# Designing a minibinder against Cmr5

The target is Cmr5, a protein associated with the CRISPR type III-B/RAMP module, from Cyanophyceae.

Target sequence: MKLDPRQFSQEAYGALESLSQQLNKKYHKKASALVQGLPAYISTWGLHRLSGDAKSFSGKNSEDTKYKGTVYYHFLESLQKFSGADFQPRDEKSLIFNTEMPLRDYLALNHLALRFAKEWSFWAASLLGEAENN

The site brings together three stretches of the target: the N-terminus from Met1 to Phe8, a helix end and loop around Ser83, and a helix running through Arg104 to Arg115. It mixes hydrophobic side chains with charged and polar ones. The binder is a 69-residue helical miniprotein.

Starting binder sequence: MPFKSVEEFKREARAYAAEAPGLFGGLDFEEFYSDEEIREYLETSPTNDPLTLILEVLFRAAPPRREAA

Here is the predicted structure of the unmutated complex.
Amino acid sequence: MKLDPRQFSQEAYGALESLSQQLNKKYHKKASALVQGLPAYISTWGLHRLSGDAKSFSGKNSEDTKYKGTVYYHFLESLQKFSGADFQPRDEKSLIFNTEMPLRDYLALNHLALRFAKEWSFWAASLLGEAENN
Amino acid sequence: MPFKSVEEFKREARAYAAEAPGLFGGLDFEEFYSDEEIREYLETSPTNDPLTLILEVLFRAAPPRREAA
């Protein structure tokens, strides 16, 4: 397998195209804003908090809130596929507890996630539209 | 490039992989990438962050570890 400096863009672009097809067009610009906030979110709170928010938002009754869970789960699923890391995107316990993921493995994954999120953030406006002011 | 040489990069990457054996145990990125491939990557990467470069190489050399899916 060849090292390609574009591989993060290739994966992020494909993931965002898939997200745009999955997500009601009504939410594209709001999702763009959410994606562009991912680097700051992960840098501040970590992947484990992202998985918790994904669960919380997906459990809401309003589609105006549930789309946030869709975006966050799509990121976590894409990250797991890209990294091959041993966690379950829809099970926050796989990221929280040392028995599921030792701290140093979590920190390495979290750093990779930040890099991946920066790439998502770069492509978001092109594939989802300009961020909607919230 | 944030490393003086490919040899310095490889030394740092091996040290890092040893600290995260759950992710990188059992694989040796040097079995997958030659010195020239690593040098080209380090010279062409859009980032100069040493840890990011190490992690990008380690994660790309480590195919999916789980067989239960």

Every structure and outcome here is a computed prediction, and none rests on a measurement. All changes are in the binder, and each mutant is compared with its parent, the best design so far.

## 1. Glu37Asp, Leu51Glu and Thr52Asp

Binder Glu37 grazes target Leu3. Binder Leu51 rests against target His111, while Thr52 hydrogen-bonds to that histidine and touches target Arg115. Would this triple mutant be predicted to bind less well than the parent?

Result: No, about as well, and the parent stays. The mutant's placement on the target is uncertain, so the tie does not show whether the new acidic groups find partners.

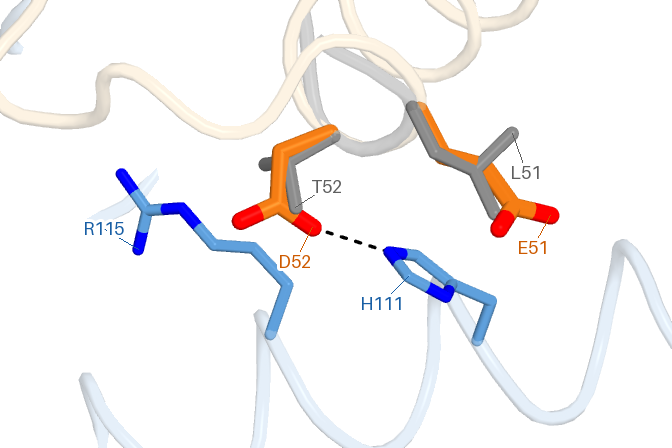
Leu51Glu and Thr52Asp beside target His111 and Arg115, with old side chains in gray, new ones in orange and target residues in blue. Here and below, any dashes link polar atoms that lie close in one sampled model; only those that persist from model to model count as bonds in the text.

## 2. Leu51Arg

Leu51, in the binder's third helix, lies against target His111. Does Leu51Arg make the modelled binder stickier?

Result: No, about equally sticky, so the change is left behind. Arginine keeps the contact with target His111 and adds a hydrogen bond to it. The cost of drawing polar groups out of water may cancel that bond's value.

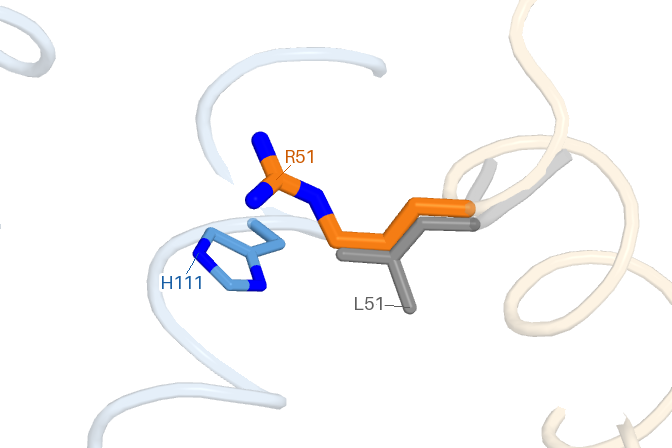
Leu51Arg next to target His111.

## 3. Tyr33Phe

Tyr33 sits in a binder loop and touches target Leu3. With Tyr33Phe removing its hydroxyl, would the binder be expected to hold on more firmly?

Result: No, about as firmly as before, and tyrosine stays. Phenylalanine touches target Met1 as well as Leu3, and binder Leu55 gains contact with target Ala108. The hydroxyl seems dispensable in this parent.

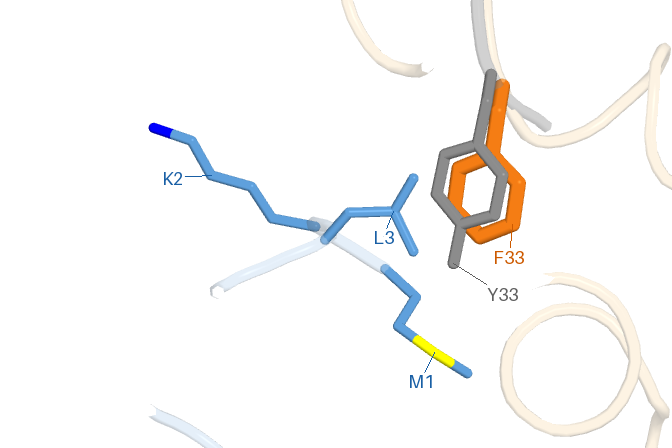
Tyr33Phe beside target Met1, Lys2 and Leu3.

## 4. Tyr33Trp

Tyr33Trp enlarges the same ring that meets target Leu3. Would this mutant be predicted to bind less well than the parent?

Result: Yes, less well, and it is dropped. No reliable bound arrangement emerges, but the double ring may be too bulky for the space beside the target's N-terminus.

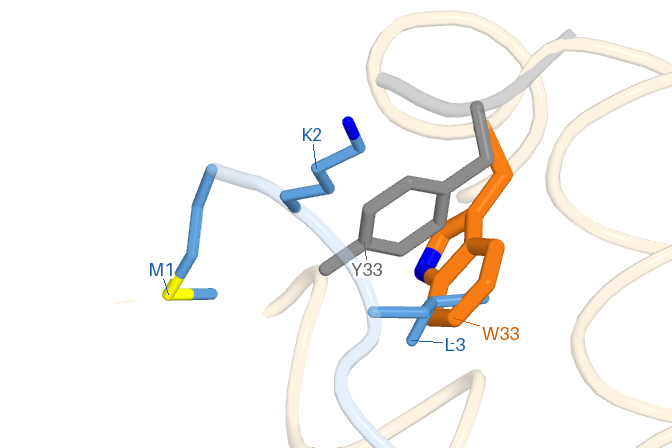
Tyr33Trp laid onto the parent's pose, near target Met1, Lys2 and Leu3.

## 5. Ala20Glu, Glu37Tyr and Arg60Phe

Binder Ala20, in a loop, touches target Asp105, and Glu37 in the second helix brushes target Leu3. Arg60, in the third helix, contacts target Met1, Leu3 and Gln7, hydrogen-bonding to the last. Do these changes make the modelled binder stickier?

Result: No, less sticky, so the parent stays. The new contacts are uncertain. Glutamate could be repelled by target Asp105, but no single change can be blamed.

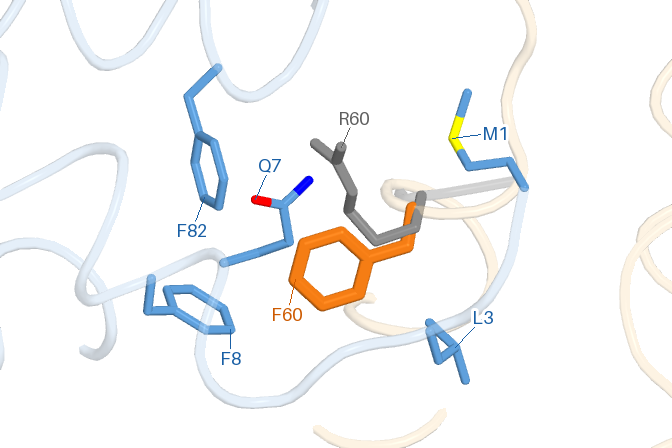
Arg60Phe among target Met1, Leu3, Gln7, Phe8 and Phe82.

## 6. Phe59Tyr

Phe59, in the binder's third helix, sits against target Ser83 and Leu112. If Phe59Tyr added a hydroxyl here, would the predicted hold be firmer?

Result: No, about as firm, and phenylalanine stays. The mutant cannot be placed with confidence, so how the hydroxyl fits remains unknown.

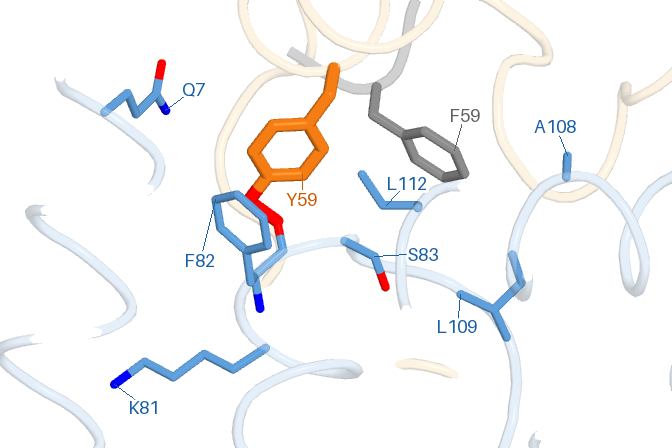
Phe59Tyr with nearby target residues, including Ser83, Ala108 and Leu112.

## 7. Ile38Arg

Ile38, in the binder's second helix, makes only glancing contact with target Leu3. Would Ile38Arg be expected to bind less well than the parent?

Result: Yes, less well, and it is discarded. Its contacts are unresolved. Since isoleucine hardly meets the target, a long, charged replacement may instead disturb the binder's own packing.

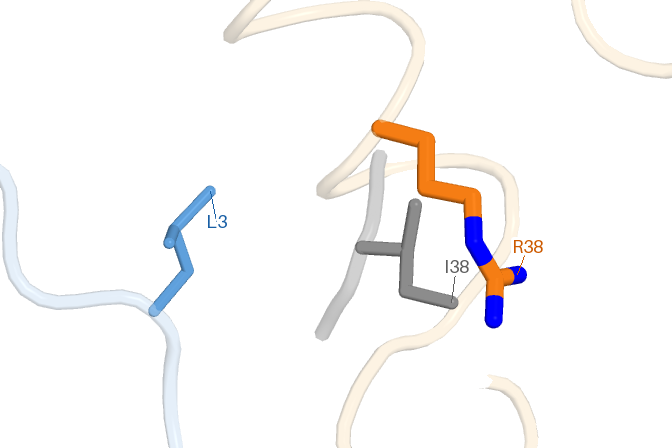
Ile38Arg near target Leu3.

## 8. Pro63Ala

Pro63 lies in the binder's third helix and has no consistent contact with the target. Does Pro63Ala make the modelled binder stickier?

Result: Yes, stickier, and this mutant becomes the parent. Alanine has no consistent target contact either, though binder Leu55 now reaches target Ala108. Proline lacks the backbone NH used in helical hydrogen bonds, so replacing it plausibly steadies the helix that carries much of the interface.

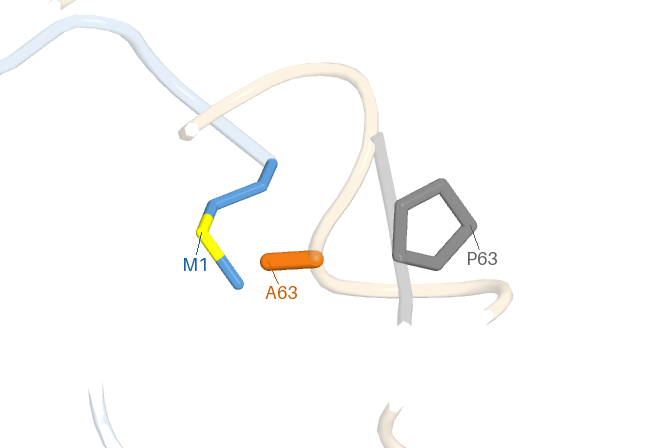
Pro63Ala near target Met1.

## 9. Pro46Thr, Leu55Pro and Arg66Asn

Binder Pro46, in a loop, skims target Pro5 and Arg115. In the third helix, Leu55 meets target Ala108 and His111, while Arg66 touches target Gly84 and hydrogen-bonds to its backbone. With all three replaced, would the predicted hold be firmer?

Result: No, far less firm, and the parent stays. There is no trustworthy model of the contacts. A proline in the middle of the binding helix is a likely cause, although it is not tested alone.

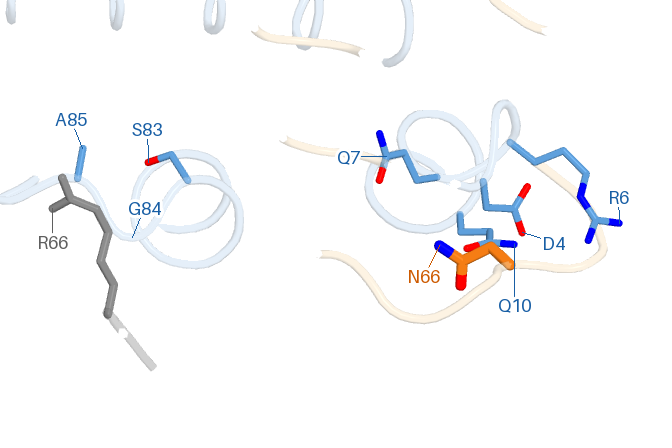
Arg66Asn laid onto the parent's pose, near target Gln7, Ser83, Gly84 and Ala85.

## 10. Arg60Leu

In this parent, binder Arg60 lies against target Met1, Leu3, Gln7 and Phe82. Would Arg60Leu be predicted to bind less well?

Result: No, it is predicted to bind better and becomes the parent. Leucine keeps those neighbours, adds target Phe8 and forms a backbone-to-backbone hydrogen bond with target Met1. Binder Leu23 also gains contact with target Ala108, and binder Ala63 with target Met1. This largely hydrophobic patch probably suits a compact nonpolar side chain better than a charged one.

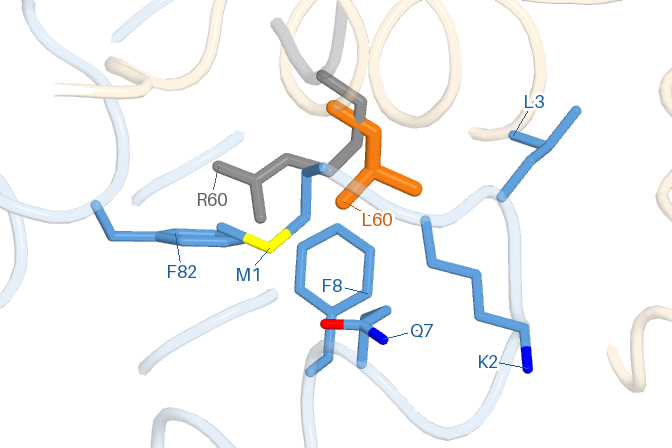
Arg60Leu among target Met1, Leu3, Gln7, Phe8 and Phe82.

## 11. Glu19Asp, Gly22Asn and Ala63Ile

Glu19, in the binder's first helix, forms a salt bridge with target Arg104. In the following loop, Gly22 hydrogen-bonds through its backbone to target Asp105. Binder Ala63 touches target Met1. Do these changes make the modelled binder stickier?

Result: Yes, stickier, and all three are carried forward. Asp19 keeps the salt bridge, Asn22 keeps the hydrogen bond while settling against target Pro102 and Asp105, and Ile63 spans target Met1 and Phe82. Binder Arg66 gains a hydrogen bond to the backbone of target Ser83.

Binder Leu23 and Tyr41 lose contact with target Ala108 and Asp4 respectively, and binder Tyr33 loses a hydrogen bond to the backbone of target Met1. The added packing may outweigh these losses, but this mutant alone cannot divide the credit.

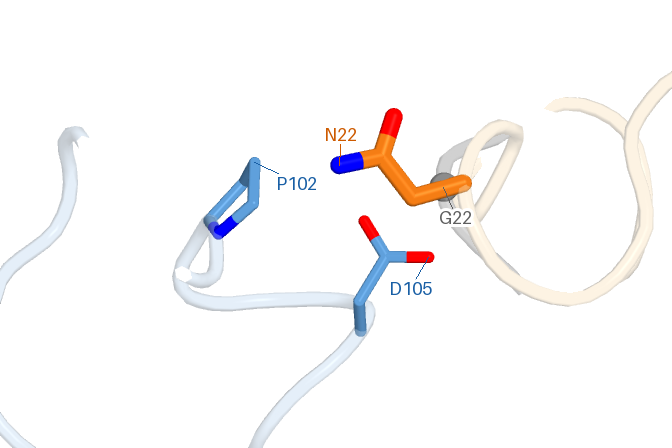
Gly22Asn beside target Pro102 and Asp105.

## 12. Asp19Ser, Tyr41Arg and Leu60Ile

Binder Asp19 pairs with target Arg104, Tyr41 in the second helix covers target Leu3 and Pro5, and binder Leu60 meets target Leu3, Gln7 and Phe8. With these three changes, would the binder be expected to hold on more firmly?

Result: No, much less firmly, so the parent stays. The binding geometry is uncertain. Removing the acid, losing the aromatic ring and moving the branch in side chain 60 could each contribute.

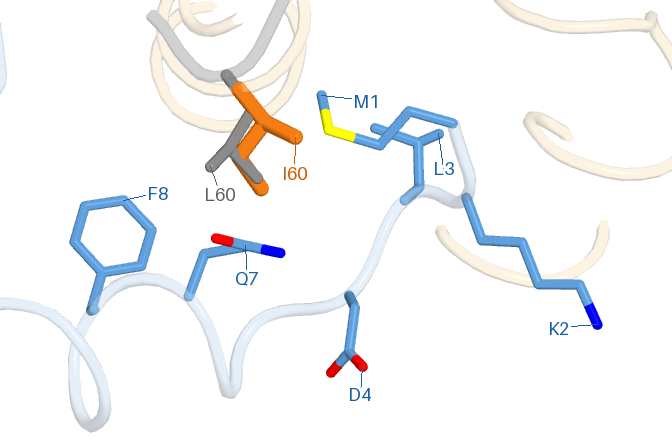
Leu60Ile beside the target's N-terminal residues, including Leu3, Gln7 and Phe8.

## 13. Tyr33Phe in the current parent

Binder Tyr33 still touches target Leu3, but the binder has changed since mutant 3. Would Tyr33Phe be predicted to bind less well than this parent?

Result: Yes, less well, and tyrosine stays. Phenylalanine again meets target Met1 and Leu3. Binder Leu23 and Phe24 gain contact with target Ala108, and binder Arg66 with target Phe82. These gains do not explain the decline, but the comparison suggests that a change's effect depends on its parent.

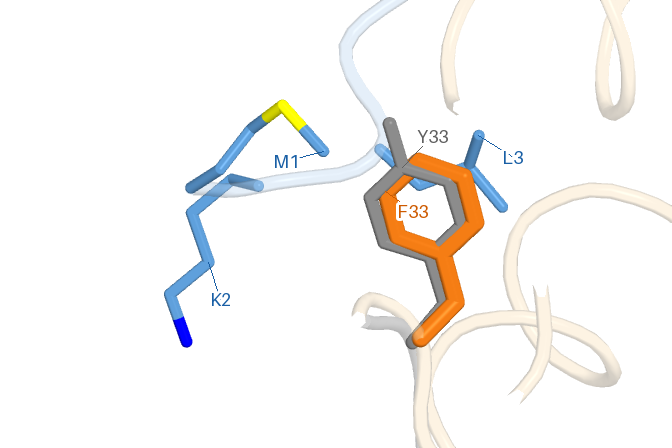
Tyr33Phe near target Met1, Lys2 and Leu3.

## 14. Ile63Ala

Binder Ile63 contacts target Met1 and Phe82. Does Ile63Ala make the modelled binder stickier?

Result: No, far less sticky, and isoleucine stays. Alanine reaches only target Met1, and binder Leu60 loses target Phe8. New contacts from binder Tyr33 to target Met1 and binder Tyr41 to target Asp4 do not compensate. This reversal isolates one change from mutant 11, suggesting that hydrophobic bulk at position 63 matters beyond simply removing proline.

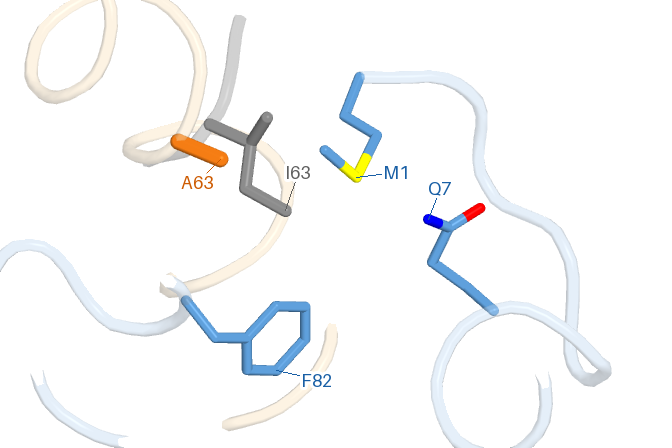
Ile63Ala beside target Met1, Gln7 and Phe82.

## 15. Asp19Leu, Leu55Phe and Arg66Met

Binder Asp19 pairs with target Arg104, and binder Leu55 rests on target Ala108 and His111. Binder Arg66 touches target Gly84 and hydrogen-bonds to the target backbone at Phe82 and Ser83. With these replacements, would the predicted hold be firmer?

Result: No, far less firm, and the mutant is dropped. Its position on the target is unreliable. Leucine and methionine cannot supply the former side-chain polar bonds, and phenylalanine may crowd the target helix, but these effects cannot be separated.

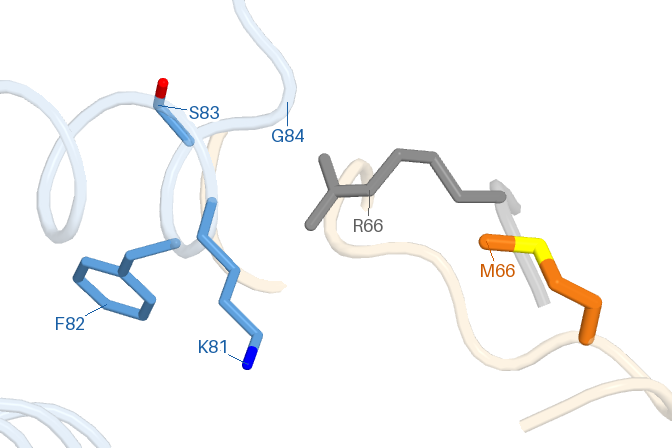
Arg66Met laid onto the parent's pose, beside target Lys81, Phe82, Ser83 and Gly84.

## 16. Glu56Asp

Glu56, in the binder's third helix, touches target Phe8 and forms a salt bridge with target Arg115. Would Glu56Asp be expected to bind less well than the parent?

Result: No, it is expected to bind better and becomes the parent. Aspartate keeps both interactions, so the contacts alone do not explain the gain. Its shorter side chain may give up less freedom in forming the same bridge.

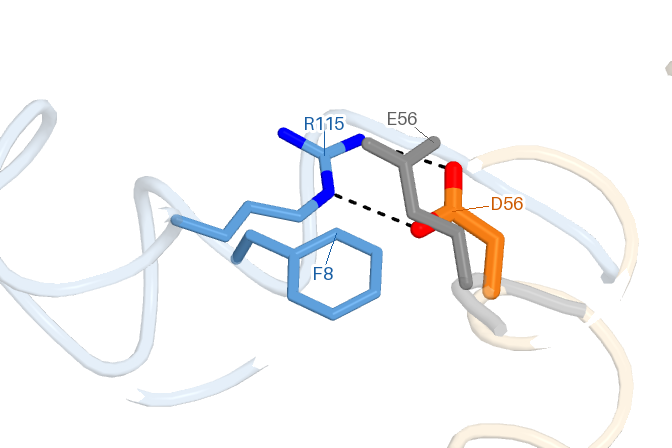
Glu56Asp beside target Phe8 and Arg115.

## 17. Pro21Asn

Pro21, in a binder loop, just brushes target Asp105. Does Pro21Asn make the modelled binder stickier?

Result: No, about equally sticky, and the parent stays. Asparagine has similarly little contact with target Asp105, while binder Tyr16 loses contact with target Arg104. Position 21 appears peripheral.

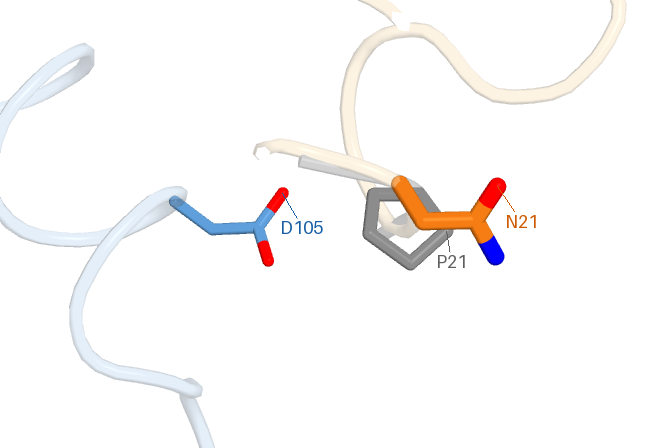
Pro21Asn near target Asp105.

## The best design

Mutant 16 is the best overall, with a confidently modelled interface and far better predicted binding than the start. Relative to the starting binder, it carries Glu19Asp, Gly22Asn, Glu56Asp, Arg60Leu and Pro63Ile.

Final binder sequence: MPFKSVEEFKREARAYAADAPNLFGGLDFEEFYSDEEIREYLETSPTNDPLTLILDVLFLAAIPRREAA

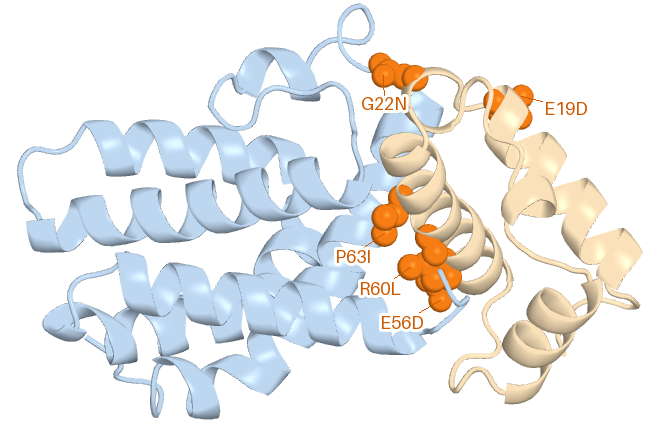
The final complex, with the target in pale blue, the binder in pale orange and side chains that differ from the start as orange spheres.

## What Cmr5 wants from a binder

The predictions favor an unbroken third helix with a largely hydrophobic binding face. Binder Leu60 and Ile63, each supported by a single change, cover the patch formed by target Met1, Leu3, Phe8 and Phe82. Binder Leu55 and Phe59 cover target Ala108, His111 and Leu112, while binder Tyr33, Tyr41 and Val57 surround target Leu3.

Around this core, the predictions favor a short acid at binder position 56, facing target Arg115. The best model also has binder Thr52 hydrogen-bonded to target His111, the backbone of binder residues 22 and 23 to target Asp105, and binder Arg66 to the target backbone from Lys81 to Ser83. The separate value of these bonds is untested. Binder positions 21 and 51 tolerate the replacements tried.

Single changes argue against proline or alanine at binder position 63, arginine at 38 or 60, and tryptophan at 33, where phenylalanine also falls short in a later parent. Combined changes warn more tentatively against proline at 55, an acid beside target Asp105, and giving up binder Tyr41 or Arg66.